# Fitting a minibinder to a phosphopantetheine binding protein

A phenylalanine projects from a helix of the target, an Actinomycetes phosphopantetheine binding protein, with leucines nearby and a glutamate next door. A 92-residue minibinder meets this surface with its third and fourth helices. All structures and binding outcomes here are computed predictions, not assay results.

Target sequence: MQPRTVDDVPTVIAQEMGRVLSGDPLDLHRDFFLAGGDSVRAVELITRLGERFSDGTEEASARLCSALLLAVFEDATPEALAAVVREHL

Starting binder: SEEFLEYMKKLKERMVEAAKNGDRELFRKLRREVLENAEEYKEKHKDDISAEVRRKLNKIAFFAHALEYALESGEEGDELLEKLFERADRIL

Co-folded model of the target and the binder:
Amino acid sequence: MQPRTVDDVPTVIAQEMGRVLSGDPLDLHRDFFLAGGDSVRAVELITRLGERFSDGTEEASARLCSALLLAVFEDATPEALAAVVREHL
Amino acid sequence: SEEFLEYMKKLKERMVEAAKNGDRELFRKLRREVLENAEEYKEKHKDDISAEVRRKLNKIAFFAHALEYALESGEEGDELLEKLFERADRIL
């Protein structure tokens, strides 16, 4: 997996959200749960993002997944999750 | 839907208290009740539930999953658990 630029992260997350919901990429400010997400799909999303944005080490993936859990709880938009991912790059 | 959300808020509060006390058996029981009641309500009212109520129920269910993950992670879950406790009052 290659490092991603800061500018790509929200777009990638929006695409993953769309994929999990079997739909189009989300608008960058749209809440995952308002778009039809549920708790099971939120867990799936976090797993995908952890695999996509970690450097493949188990420790880095676990730290990112924990941070994403908190972010999804508070503000489940592509933009908000991108901020968390960027802090872990 | 206001009465149900108040019920869910109280159930969440009991779930969080069980987690804080280390009562894993009670936590797992209350977590199951949170998840089952949220799903039952969403299914029963799927034709007239508002998006905001659905979002709230999905977020409380997600919170229940996050608490279990943190509790099952041993010491490495302690930081996450503390942060979840700090944020618990933002649900409902």

That phenylalanine is target F73, initially surrounded by binder K59, F62, F63, R87 and I91. Each candidate makes replacements in the incumbent, the best binder so far, and is judged against it.

## A61→G and I91→H

The candidate with A61→G and I91→H is classed as neutral for predicted affinity. Position 61, on helix 3, only grazes target S39 with or without its methyl group. On helix 4, histidine keeps isoleucine's contact with target F73 and also reaches E74, to no evident net benefit. The starting design remains the incumbent.

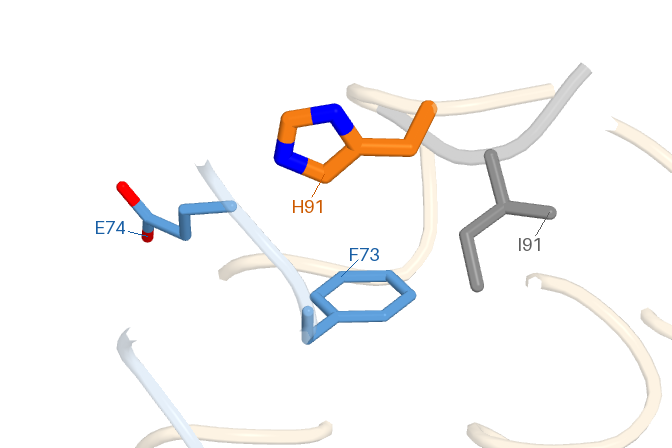
I91→H beside target F73 and E74, with the old side chain gray, the new one orange and target residues blue. Throughout, dashed lines are the polar contacts of just the one model drawn; the text counts only contacts that most of the models share.

## F62→M and R90→M

The predicted binding call for F62→M with R90→M is a loss. Binder F62, on helix 3, sits in a largely hydrophobic pocket formed by target F33, S39, A42, V43, I46, L69, V72 and F73. Methionine lets go of F33, S39 and I46. On helix 4, positions 90 and 87 both lose their salt bridges to target E74. Either replacement could be responsible, and neither is kept.

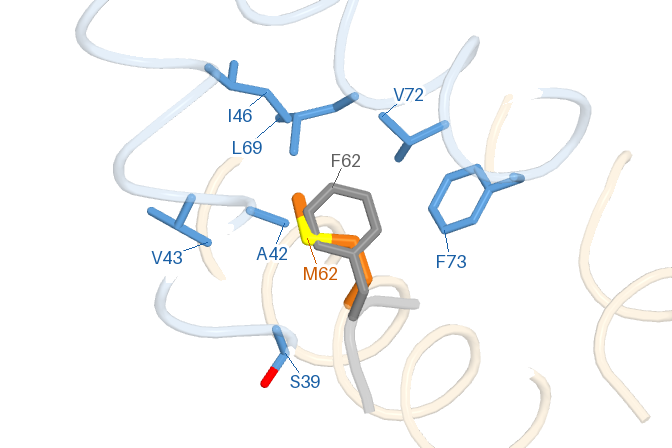
F62→M among target S39, A42, V43, I46, L69, V72 and F73.

## F63→L, H65→Y and I91→H

Once F63→L, H65→Y and I91→H are made, the binder is predicted to grip more tightly than the incumbent. On helix 3, Y65 trades histidine's hydrogen bond to target S39 for packing against S39, V40 and V43. Binder L63 still meets target F73, now joined by binder L92, while H91 merely brushes target E74. Tyrosine's larger ring plausibly helps by covering the valines, though its effect is not isolated. All three replacements carry forward.

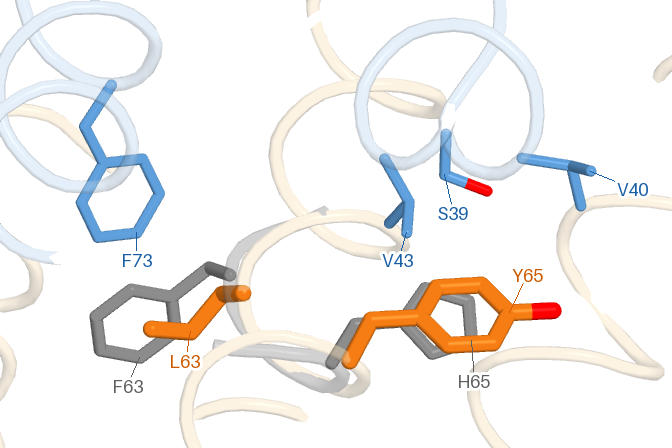
H65→Y and F63→L with target S39, V40, V43 and F73.

## E36→R and Y69→F

E36→R with Y69→F is classed as reducing predicted affinity. Position 36, on helix 2, makes no lasting target contact in either form. On helix 3, phenylalanine rests against target L69 as tyrosine does, and binder R90 even gains a salt bridge to target E74. The contacts do not explain the loss, and the incumbent stays.

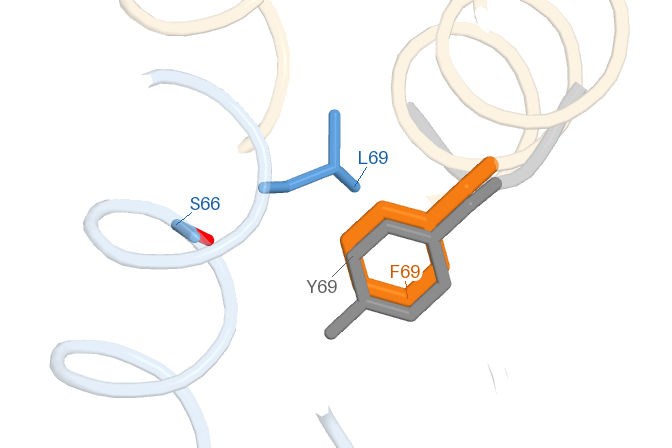
Binder Y69→F near target S66 and L69.

## K42→W and F62→I

For K42→W with F62→I, the computed call is a large loss. Isoleucine touches target F33, S39 and V72 but abandons A42, V43, I46, L69 and F73, suggesting that a short, branched side chain cannot fill the pocket. On helix 2, W42 gives up lysine's faint contact with target D38, which may also matter. Both are discarded.

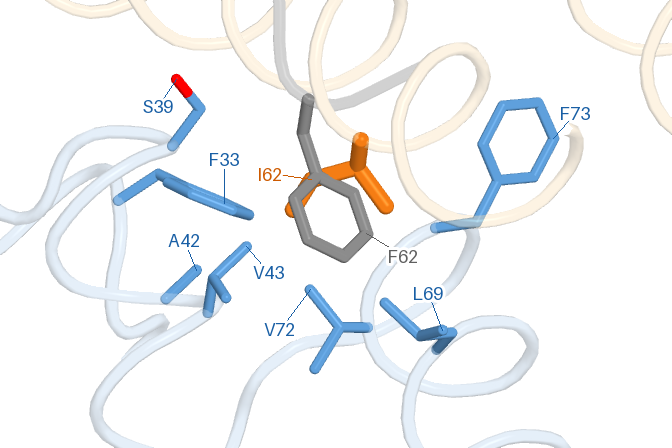
F62→I among target F33, S39, A42, V43, L69, V72 and F73.

## A51→W and Y69→M

With A51→W and Y69→M, the binder is expected to hold far more loosely than the incumbent. Yet both helix 3 positions add packing: W51 settles against target L34, which alanine only skims, and M69 reaches target V43 as well as L69. Binder R55 loses target F33, but that hardly explains so large a drop. Added contacts need not mean a better design, and neither replacement is kept.

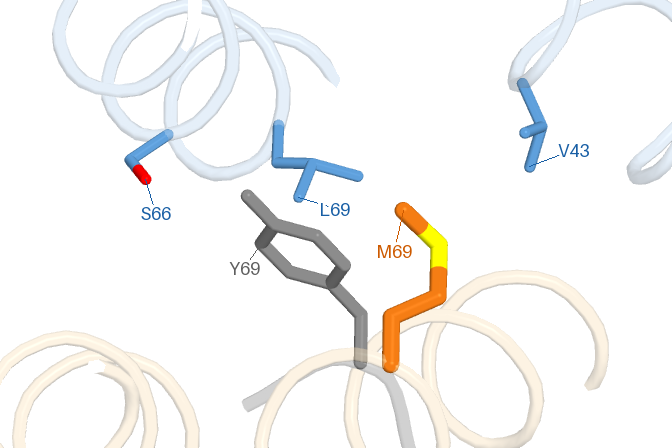
Binder Y69→M beside target V43, S66 and L69.

## R55→Q and N58→S

The pair R55→Q and N58→S is predicted to enhance affinity. On helix 3, Q55 turns the salt bridge with target D31 into a hydrogen bond and still lies against F33 and L34. S58 keeps target F33 but releases D38 and the G37 backbone. Binder R54 now hydrogen-bonds to the backbones of target F33 and G37 and leans on G36, while binder F62 loses F33. The smaller serine may give R54 room to reach this target loop. This candidate becomes the incumbent.

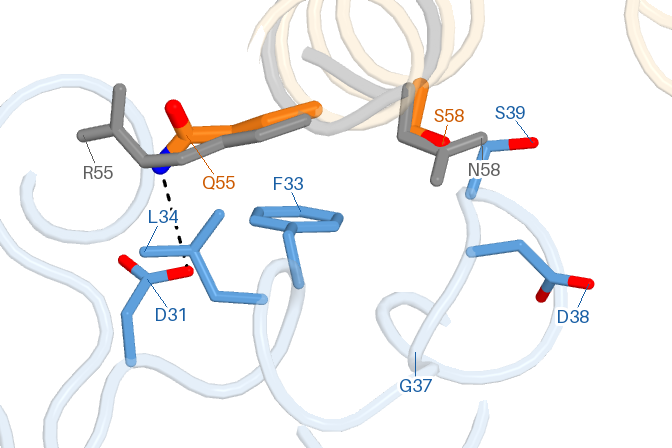
R55→Q and N58→S with target D31, F33, L34, G37, D38 and S39.

## Q55→H, Y69→L and L80→E

The predicted call for Q55→H, Y69→L and L80→E is a large loss. In the incumbent, Q55 bonds to target D31, Y69 covers target L69, and L80, on helix 4, touches target S66 and L70. The candidate cannot be placed reliably on the target, so its contacts are unknown. A charged glutamate facing hydrophobic target L70 is one possible cause. The incumbent stands.

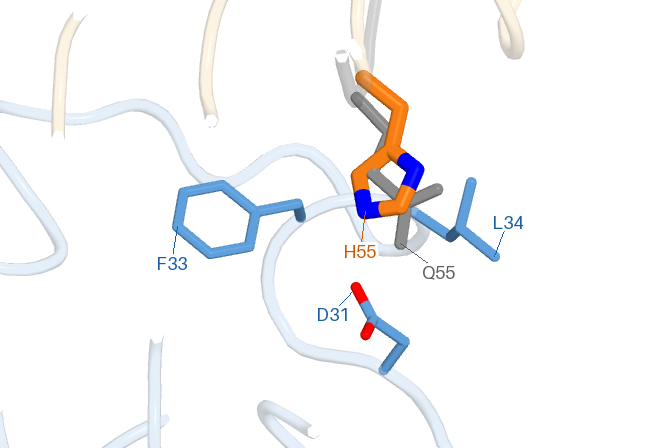
Q55→H near target D31, F33 and L34.

## L63→I, L80→A and L84→F

After L63→I, L80→A and L84→F, the modelled grip is far looser than the incumbent's. The original leucines together cover target S66, L70 and F73, with L84 on helix 4 spanning the latter two. Again no trustworthy bound arrangement emerges. All three replacements are nonpolar, so side-chain size and shape probably matter here, for the interface or for the binder's fold. None is retained.

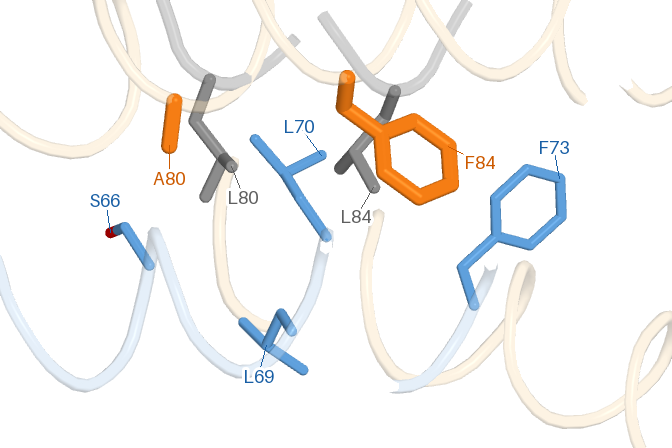
L84→F and L80→A with target S66, L69, L70 and F73.

## D48→S and R87→K

D48→S with R87→K is classed as raising predicted affinity. Lysine preserves arginine's packing against target L70 and F73 and adds a salt bridge to E74. Its hydrocarbon stem and charged tip seem suited to this edge of the hydrophobic patch. Loop position 48 has no stable target contact before or after, though it could act indirectly. Both enter the incumbent.

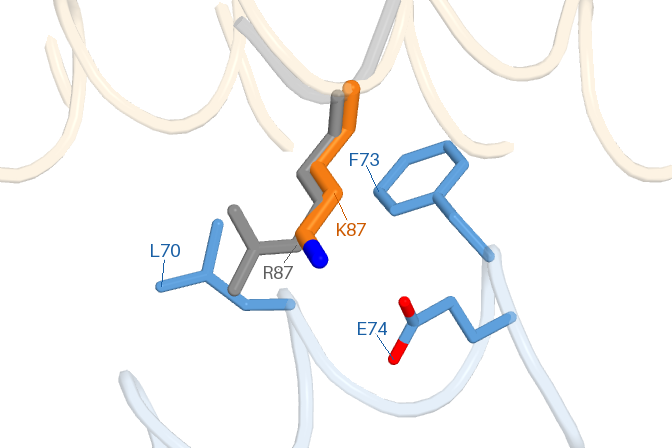
R87→K beside target L70, F73 and E74.

## E13→D, L71→I and K87→R

The computed call for E13→D, L71→I and K87→R is a loss. Like lysine, R87 touches target L70 and F73 and pairs with E74. Positions 13, on helix 1, and 71, on helix 3, stay out of the interface. The contacts leave the result unexplained, and the incumbent is unchanged.

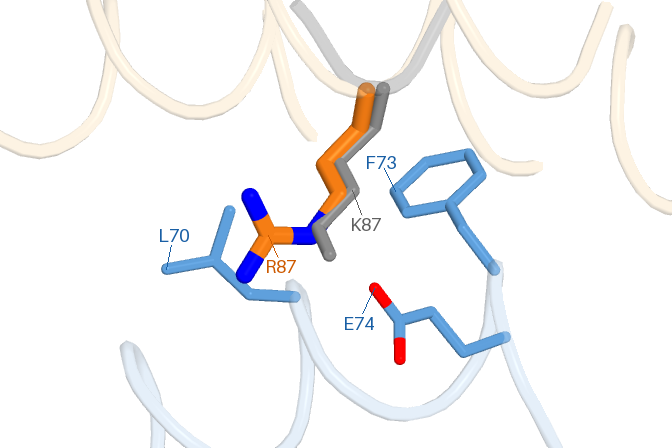
K87→R with target L70, F73 and E74.

## E52→D and L92→A

Once E52→D and L92→A are made, the binder is predicted to grip more loosely. Shortening the terminal leucine removes its contact with target F73, and neighbouring H91 slips off target E74. On helix 3, D52 loses glutamate's light touch on target L34. Uncovering F73 seems the likelier cause, but the two effects are not separated. Neither replacement carries forward.

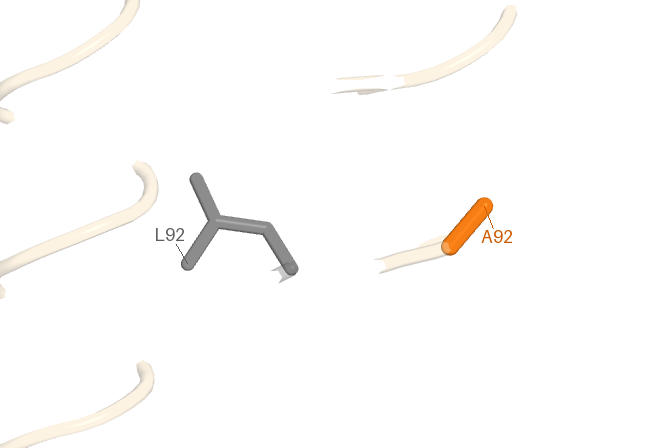
L92→A, with the old binder laid onto the new pose and no target residue near enough to draw.

## F62→L, K87→H and H91→T

The candidate with F62→L, K87→H and H91→T is classed as lowering predicted affinity. L62 retains only target A42, L69 and F73 in the pocket. H87 exchanges the salt bridge to target E74 for a hydrogen bond and leaves F73, which T91 scarcely reaches. Binder Y65 also loses target V43, and binder Y69 loses target L69. An underfilled pocket would fit the methionine and isoleucine results, although each comes with other replacements. The incumbent holds.

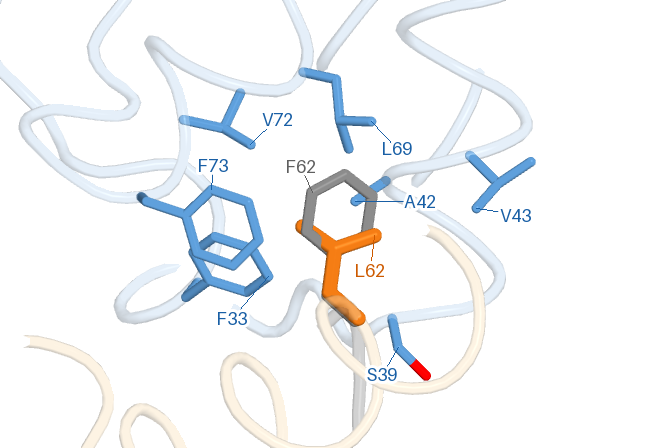
F62→L among target F33, S39, A42, V43, L69, V72 and F73.

## K59→L and K83→G

The predicted binding call for K59→L with K83→G is a gain. On helix 3, leucine forfeits lysine's hydrogen bond to the target F73 backbone but still lies against F33 and F73, where an uncharged side chain may suit the rings better. On helix 4, G83 largely withdraws from target L70. Meanwhile binder L80 reaches target L69, and target E74 gains packing from K87 and a hydrogen bond from H91. Both replacements are adopted.

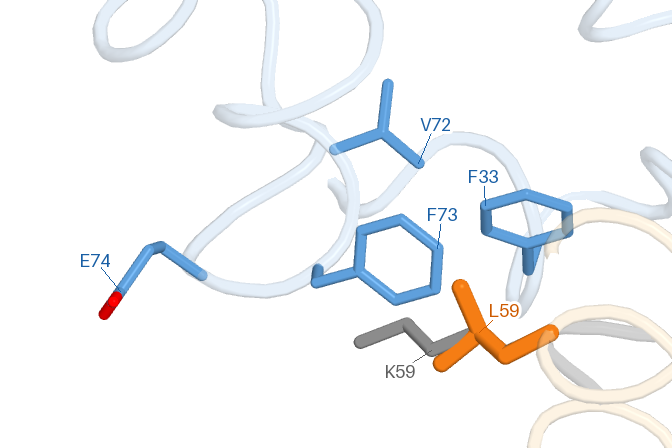
K59→L beside target F33, V72, F73 and E74.

## S58→N and A61→G

With S58→N and A61→G, the binder is expected to grip about as tightly as the incumbent. Asparagine recovers target D38 and the hydrogen bond to the G37 backbone, while binder R54 stops leaning on target G36, perhaps an even trade. Position 61 still only grazes target S39. This cautions against crediting serine alone for the earlier gain. The incumbent stays.

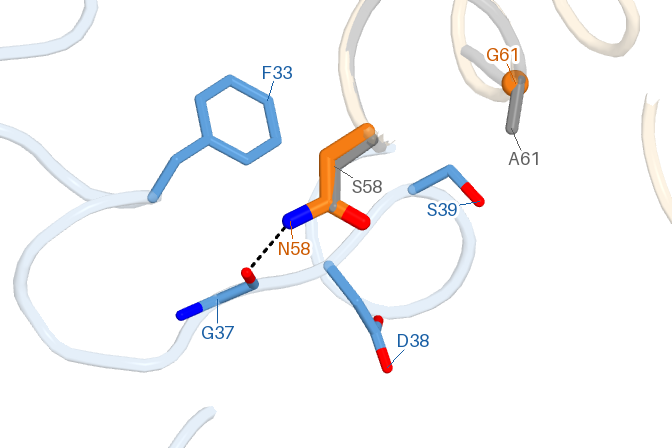
S58→N and A61→G with target F33, G37, D38 and S39.

## Y69→F and K87→R

Y69→F with K87→R is predicted to be affinity-neutral. F69 keeps the contact with target L69. R87 keeps target L70, F73 and the E74 salt bridge, losing only its packing against E74. Both replacements appear in earlier losses, so those may owe more to the accompanying replacements or to the surrounding sequence. Neither is adopted.

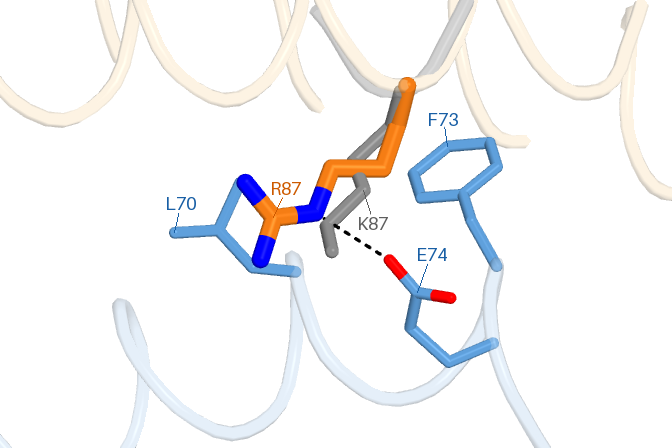
K87→R next to target L70, F73 and E74.

## What this target wants

The best design is the incumbent established by K59→L and K83→G, which also carries D48→S, R55→Q, N58→S, F63→L, H65→Y, R87→K and I91→H. It is predicted to bind far better than the start, with a confidently modelled interface.

Final binder: SEEFLEYMKKLKERMVEAAKNGDRELFRKLRREVLENAEEYKEKHKDSISAEVRQKLSLIAFLAYALEYALESGEEGDELLEGLFEKADRHL

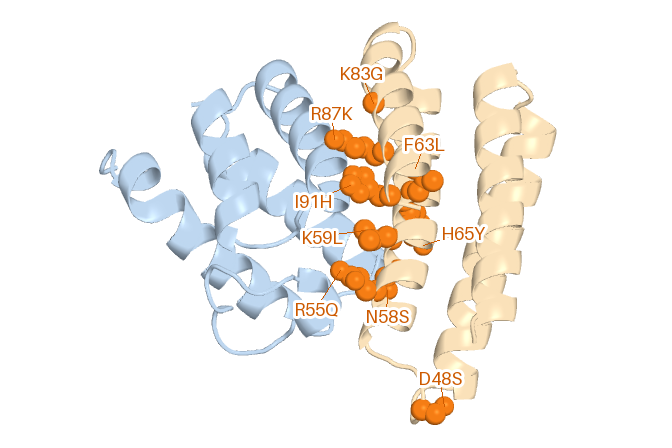
The final complex, with the target pale blue, the binder pale orange and side chains that differ from the start as orange spheres.

The predictions favor a hydrophobic centre built on binder F62, whose ring fills the pocket between target V43, I46, L69 and F73. Leucines at binder positions 59, 63, 84 and 92 surround target F73, and another at 80 covers target L70. Tyrosine at 65 lies over target V40 and V43, and an aromatic ring at 69 meets target L69.

At the edges, the predictions favor polar partners: binder R54 for the backbone around target G36 and G37, Q55 for target D31, and a positive residue at 87, supported by R90 and H91, for target E74.

The predictions disfavor candidates that remove the ring at 62 or 69, put glutamate at 80, reshape the leucine cluster or trim L92. Because those replacements always come with others, each is a warning rather than an isolated cause.